The target is a bacterial nucleotidyl transferase of the AbiEii/AbiGii toxin family. Its site spans strands, loops and helices, mixing nonpolar side chains with acidic and basic ones.

Target sequence: MDIVFGVENEFYLTGGTCLSRFYHEKRYSDDLDFFTNDSLRFSFAVKNIKRELLKRFVVTPEIEAKDFIRFRVEHHLQVDFVNDRTPRFKDVVIRKNGYIIDNVENILANKLTAVIGRDNPKDVFDIYLICRFYSFDWGEIVDAASNKAVFALEDLVVKLKSFPVSLFDKIEITDPHFLDGFNAALEKIIDEIVKKEYHRPIYLNR

Starting minibinder, 70 residues: MSGAERKAFEKYIRALFKEKFADVVKQMRMIGSSTEEQIDALRQAKNAYLQAYGVDLEADLQKLLKQAFG

Computed backbone of the complex, before any changes:
């Protein structure tokens, strides 16, 4: 991360590693997802970052597309750069050390679109994590998600209702009790989404 | 590396590629990439795996492309 933010300033870290490293760590996440929005210099910025990474690491290009670039660093660390042509919801958070990270509500909106489009238990896990610790307006989040993708609320509801809890066995969870009460919490979350209610953190501890 | 160890390694790499294939398709669809761009990216990934691991994934790629894009 230091090399990326030391070389270019138009990217922000998002996704599961952003959640686990800068908000709440409840699962292991190592892949790095760097986004920018509608950048005219995306390829040039990534080339600058790659040049600096190559000074210190083995960097293997895996994908180089117009708006999506994937590197493998030291034969294991996946690093993605995404030029997102859809709008970000709210502003990035600039940390005291100059790190630029996504806000929780934009991560949540992105997870809603991801859940519909793929069967990844990490997406449902991250939605639950955000609902455990943060307040937000479901009306705003659903609207933000619909600005990012073709998005039907009933498709989201169907996907969440049909989610098999056993898929969480595939996730490297750092707090084994974090999922206690998940099924009841998920039913409440689904009801809140349908009604577009204001969400308050779900308290399950002392 | 023994023949059994090589076969197990190749099986692992094929499973990993299948997992990453779905991830790439969904990520690129989310950002509005064309089908042609998605297919080209997946071919790049196949070539990267061949170069890095010595596993030729062309047959796996064609099967997955048919399933995902018809």
């Amino acid at each position: 991360m230091d090399i990326v933010f030391g070389v270019e300033n138009e990217f922000y870290l998002t996704g599961g590693t952003c959640l686990s490293r800068f908000y709440h760590e409840k699962r292991y996440s190592d892949d790095l997802d760097f986004f920018t929005n509608d950048s005219l210099r995306f390829s040039f910025a990534v080339k600058n970052i790659k040049r600096e990474l190559l000074k210190r690491f083995v960097v293997t290009p895996e994908i180089e597309a117009k708006d999506f670039i994937r590197f493998r660093v030291e034969h294991h660390l996946q690093v993605d750069f995404v030029n997102d042509r859809t709008p970000r919801f709210k502003d990035v958070v600039i940390r005291k050390n100059g790190y630029i990270i996504d806000n929780v509500e934009n991560i949540l909106a992105n997870k809603l679109t991801a859940v519909i489009g793929r069967d990844n238990p990490k997406d449902v896990f991250d939605i639950y994590l955000i609902c455990r610790f943060y307040s937000f307006d479901w009306g705003e989040i659903v609207d933000a998600a619909s600005n990012k993708a073709v998005f039907a609320l009933e498709d989201l509801v169907v996907k969440l209702k049909s989610f098999p809890v056993s898929l969480f066995d595939k996730i490297e969870i750092t707090d084994p009790h974090f999922l206690d009460g998940f099924n009841a919490a998920l039913e409440k979350i689904i009801d809140e989404i349908v009604k577009k209610e204001y969400h308050r953190p779900i308290y399950l501890n002392r | 590396m023994s023949g059994a160890e090589r076969k197990a390694f190749e099986k692992y790499i094929r499973a990993l590629f299948k997992e990453k294939f779905a991830d790439v398709v969904k990520q690129m669809r989310m950002i509005g990439s064309s089908t042609e761009e998605q297919i080209d990216a997946l071919r790049q990934a196949k070539n990267a795996y061949l170069q890095a691991y010595g596993v030729d994934l062309e047959a796996d790629l064609q099967k997955l492309l048919k399933q995902a894009f018809g």

Each step is compared with the baseline, the best design so far. All structures and outcomes are computed predictions, not laboratory measurements.

## Step 1: Q27→K

Problem: The starting binder cannot be placed reliably on the target. What does Q27→K, in its first helix, do?

Solution: It is predicted to be strongly advantageous and becomes the baseline. K27 forms salt bridges with target D33 and D80 and lies against F68 and V82. Pairing with these acids probably anchors the helix, despite the like charge of target R70 nearby.

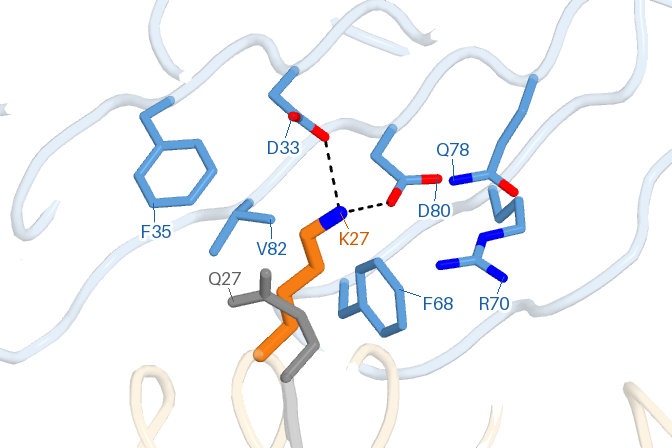
Q27→K, with the old side chain gray, the new one orange, and target residues including D33, F68, D80 and V82 blue. Each close-up shows one of several predicted models, with close polar atoms joined by dashes; only those that persist from model to model count as bonds in the text.

## Step 2: A45→L + Y49→F

Problem: In the binder's second helix, A45 touches target I63 and Y49 grazes target E62. How does A45→L + Y49→F fare?

Solution: The pair is predicted to be advantageous and is carried forward. L45 still meets I63, F49 makes no lasting target contact, and binder V24 gains contact with target F68. Leucine may cover nonpolar I63 better, but neither substitution is tested alone.

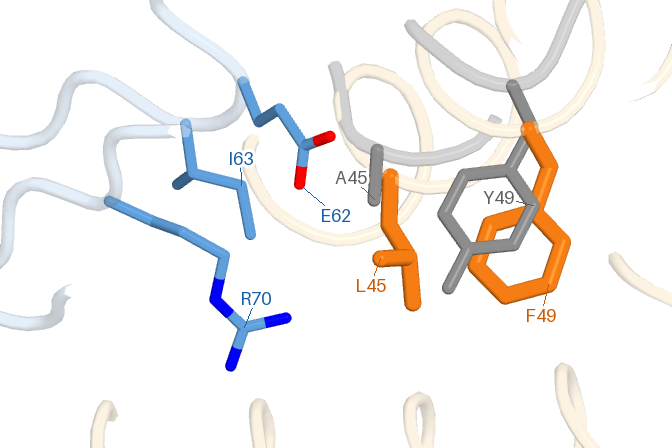
A45→L + Y49→F with target E62, I63 and R70.

## Step 3: M30→Y + Q44→K

Problem: Binder M30, in helix 1, rests against target F35 and D84 and shares a backbone hydrogen bond with R85. Binder Q44, in helix 2, touches target I63 and hydrogen-bonds to the E64 backbone. What follows from M30→Y + Q44→K?

Solution: This is predicted to be severely damaging, so the baseline stands. Y30 adds hydrogen bonds to target N110 and T113. K44 keeps the E64 bond, but both it and binder L45 lose I63. That loss may outweigh the new bonds, though either substitution could be responsible.

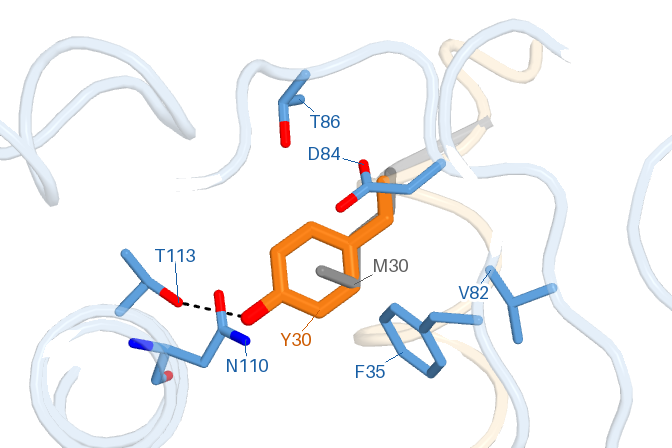
M30→Y with target F35, D84, N110 and T113.

## Step 4: Q44→Y

Problem: What does Q44→Y do on its own, replacing the binder glutamine that meets target I63 and E64?

Solution: Predicted to be severely damaging, it is dropped. The binder no longer has a reliable placement. Slender glutamine may fit beside the target backbone in a way that a bulky ring cannot.

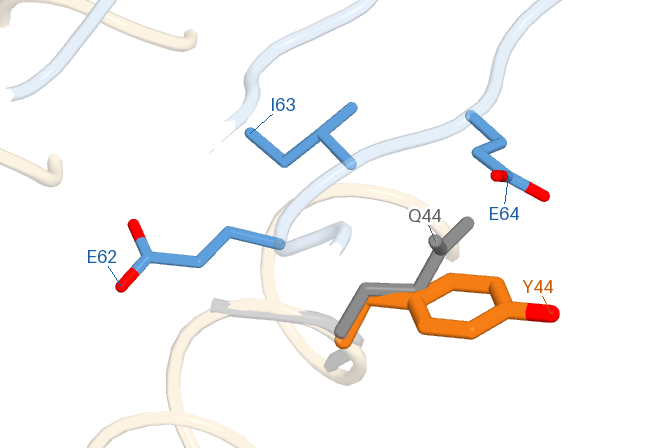
Q44→Y with target E62, I63 and E64.

## Step 5: K26→W

Problem: Binder K26, in helix 1, lies against target A114. What is the effect of K26→W?

Solution: The substitution is predicted to be advantageous and joins the baseline. W26 spreads across target N110, A114 and R118 and hydrogen-bonds to T113. Its broad ring and polar NH probably suit this helical patch, and removing a positive charge near R118 may also help.

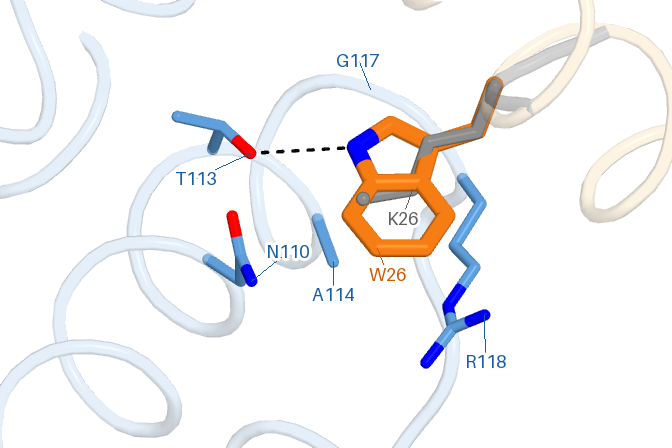
K26→W with target N110, T113, A114 and R118.

## Step 6: A41→M

Problem: Binder A41, in helix 2, only brushes target I63. How does A41→M compare?

Solution: It is predicted to be damaging, and alanine stays. M41 reaches target I63, A65 and F68, and binder W26 gains target G117, but binder M28 loses A65 and F68. The longer side chain appears to compete for surface that M28 already covers.

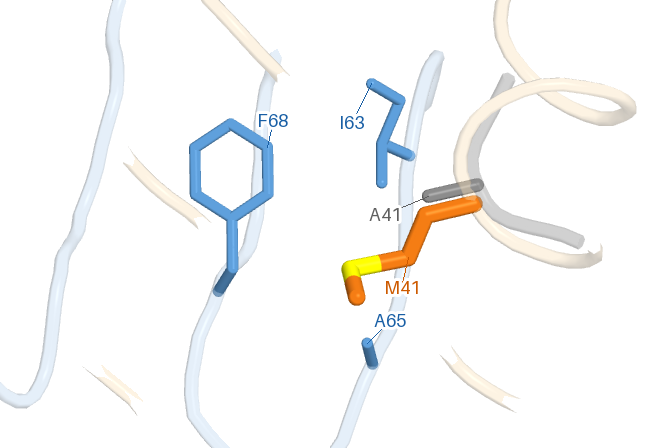
A41→M with target I63, A65 and F68.

## Step 7: A22→D

Problem: Binder A22, in helix 1, sits against target R118. What comes of A22→D?

Solution: Aspartate is predicted to be tolerated, with essentially no change, and is not adopted. D22 touches R118 without forming a salt bridge, which may be why the opposite charges bring no benefit.

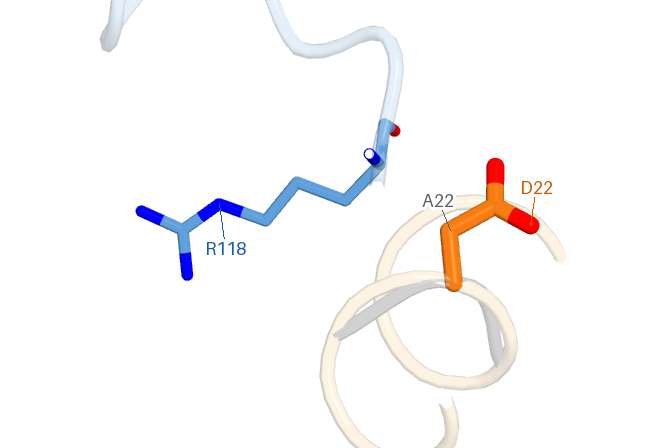
A22→D with target R118.

## Step 8: A22→L + A41→L

Problem: Binder A22 meets target R118, while binder A41 skims target I63. What happens with A22→L + A41→L?

Solution: Together they are predicted to be severely damaging and are set aside. L22 keeps R118 and L41 contacts target I63 and A65, while binder M28 again loses A65 and F68. The resemblance to A41→M suggests crowding at position 41, although L22 may contribute.

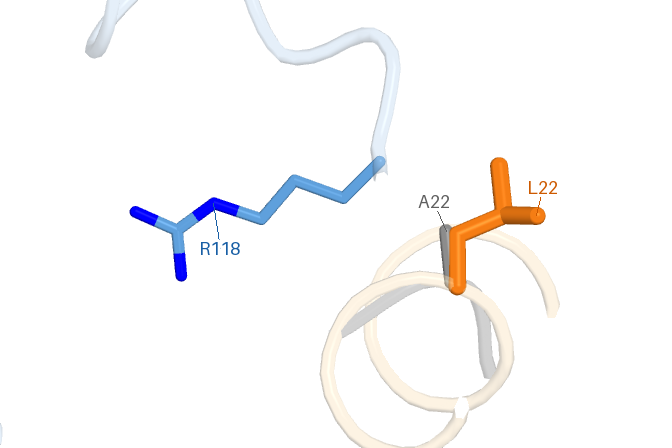
A22→L with target R118.

## Step 9: W26→E + A41→K

Problem: Binder W26 covers target N110, A114 and R118 and bonds to T113, and binder A41 lightly touches target I63. How does W26→E + A41→K turn out?

Solution: The baseline holds, as the pair is predicted to be severely damaging. E26 retains only A114. K41 reaches target I63, A65 and the E64 backbone, but binder Q44 and L45 lose I63. Despite some new contacts elsewhere, the missing ring and the displaced neighbours are both plausible costs.

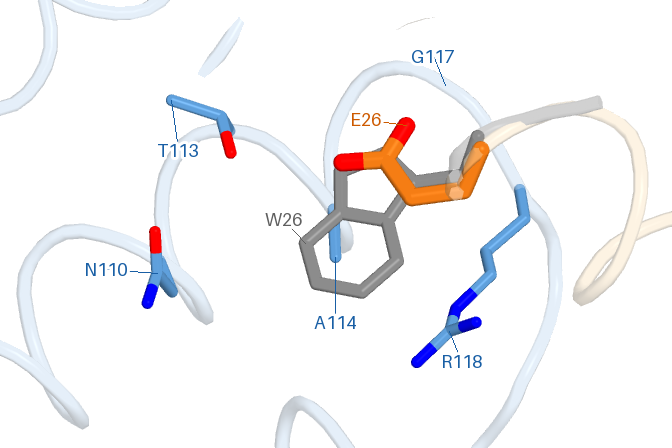
W26→E with target N110, T113, A114 and R118.

## Step 10: K27→I + I31→H

Problem: Binder K27 pairs with target D33 and D80 and touches F68 and V82. A turn along, binder I31 meets target D67. What does K27→I + I31→H bring?

Solution: It is predicted to be severely damaging and is not kept. I27 preserves the nonpolar contacts but cannot form salt bridges, while H31 shifts to target V82 and hydrogen-bonds to D84. The bridges from binder E19 to target K122 and from binder D23 to target R70 also disappear. Losing lysine's charge is a likely cause, though H31 may share the blame.

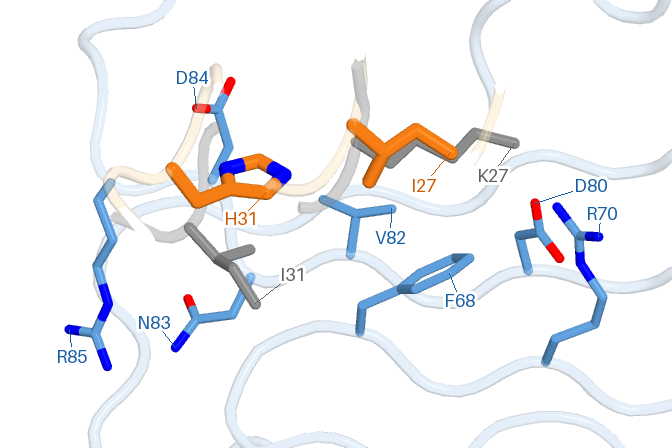
K27→I + I31→H with target F68, D80, V82 and D84.

## Step 11: D23→Y + W26→T

Problem: Binder D23, in helix 1, forms salt bridges with target R70 and R118, close to acidic D80. Binder W26 engages target N110, T113, A114 and R118. Where does D23→Y + W26→T lead?

Solution: The combination is predicted to be severely damaging and is discarded. No dependable binding arrangement emerges. Removing both the charge pairing and the broad ring probably leaves too little support, but their effects cannot be separated.

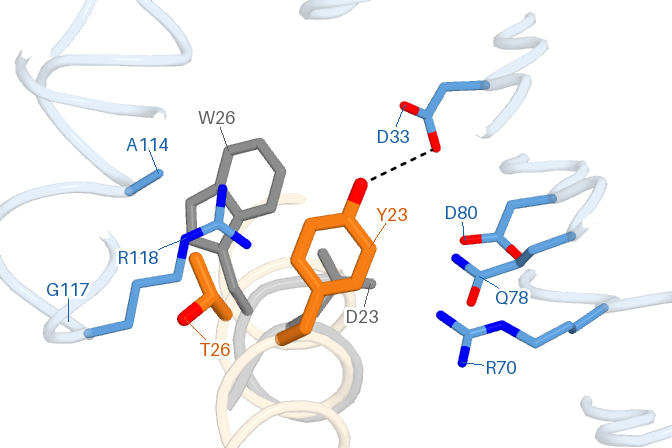
D23→Y + W26→T with target R70, D80, A114 and R118.

## Step 12: A22→G

Problem: Binder A22 offers a methyl group beside target R118. What does A22→G do?

Solution: Glycine is predicted to be tolerated, leaving the design about level, and the baseline keeps alanine. G22 makes only glancing contact with target G117 and R118, so the methyl group seems to contribute little.

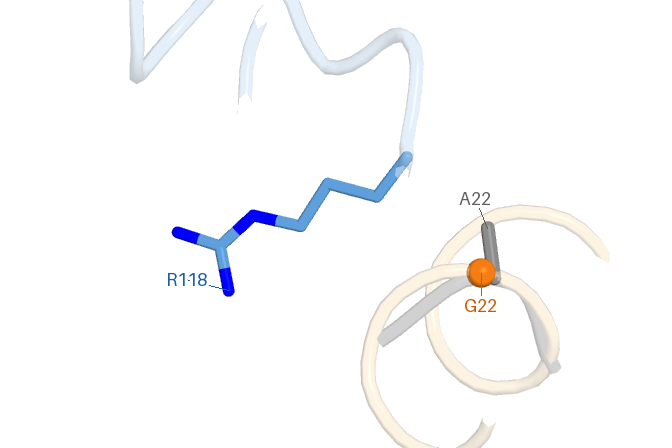
A22→G with target R118.

## Step 13: M30→H + Q38→I

Problem: Binder M30 contacts target F35, D84 and the R85 backbone, whereas binder Q38, in helix 2, has no consistent target partner. How does M30→H + Q38→I fare?

Solution: The pair is predicted to be damaging and is left behind. H30 hydrogen-bonds to target D84 and T86 and touches K148, but gives up F35 and R85. Binder K27 loses target V82, and binder M28 loses target A65. With I38 still unengaged, position 30 is the likelier, though unproven, cause.

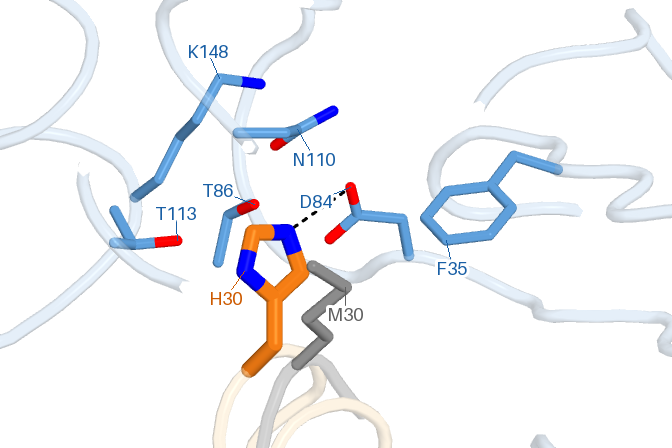
M30→H with target F35, D84, T86 and K148.

## Step 14: K20→H + A22→K

Problem: In helix 1, binder K20 forms a salt bridge with target D31 and a hydrogen bond with Q78, and binder A22 touches target R118. What results from K20→H + A22→K?

Solution: They are predicted to be tolerated, with no clear difference, and the baseline remains. H20 hydrogen-bonds to target R70 instead, while K22 keeps R118 and pairs with target D119. One salt bridge may offset the other, or neither may matter much.

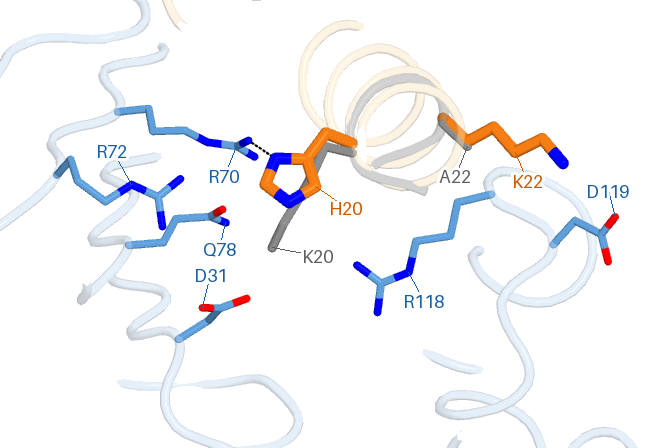
K20→H + A22→K with target D31, R70, Q78, R118 and D119.

## Step 15: M28→V + A48→K

Problem: Binder M28, in helix 1, lies across target A65 and F68, and binder A48, in helix 2, touches target E62. What is the effect of M28→V + A48→K?

Solution: Predicted to be severely damaging, the pair is not adopted. V28 keeps only F68, and K48 meets E62 without a salt bridge. Valine's shorter reach and lower helix propensity may be responsible, but K48 cannot be ruled out.

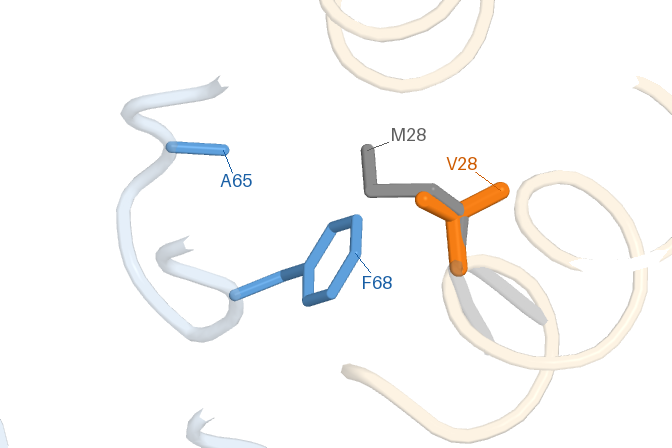
M28→V with target A65 and F68.

## What the target wants

The best design overall carries Q27→K + A45→L + Y49→F + K26→W. It ranks far above the start, and its interface is predicted with confidence.

Final sequence: MSGAERKAFEKYIRALFKEKFADVVWKMRMIGSSTEEQIDALRQLKNAFLQAYGVDLEADLQKLLKQAFG

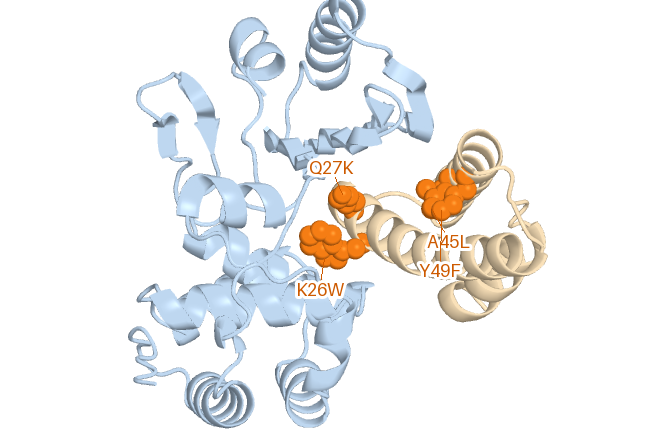
The final complex, with the target pale blue, the binder pale orange, and side chains that differ from the start as orange spheres.

The predictions favor a first helix with lysine at 27, pairing with target D33 and D80, and tryptophan at 26, covering the helical patch around target A114. Acidic binder residues E19 and D23 face the target's basic side chains, and methionines at 28 and 30 reach target F68 and F35 respectively, though none of these is tested alone.

In the second helix, they favor glutamine at 44 against the target E64 backbone, L45 together with F49, and a small residue at 41. Binder position 22 is permissive, accepting aspartate or glycine.

The predictions argue against removing the charge at 27 or the ring at 26, placing tyrosine at 44, or enlarging 41. Here, new contacts tend not to pay when they displace those that neighbouring residues already make.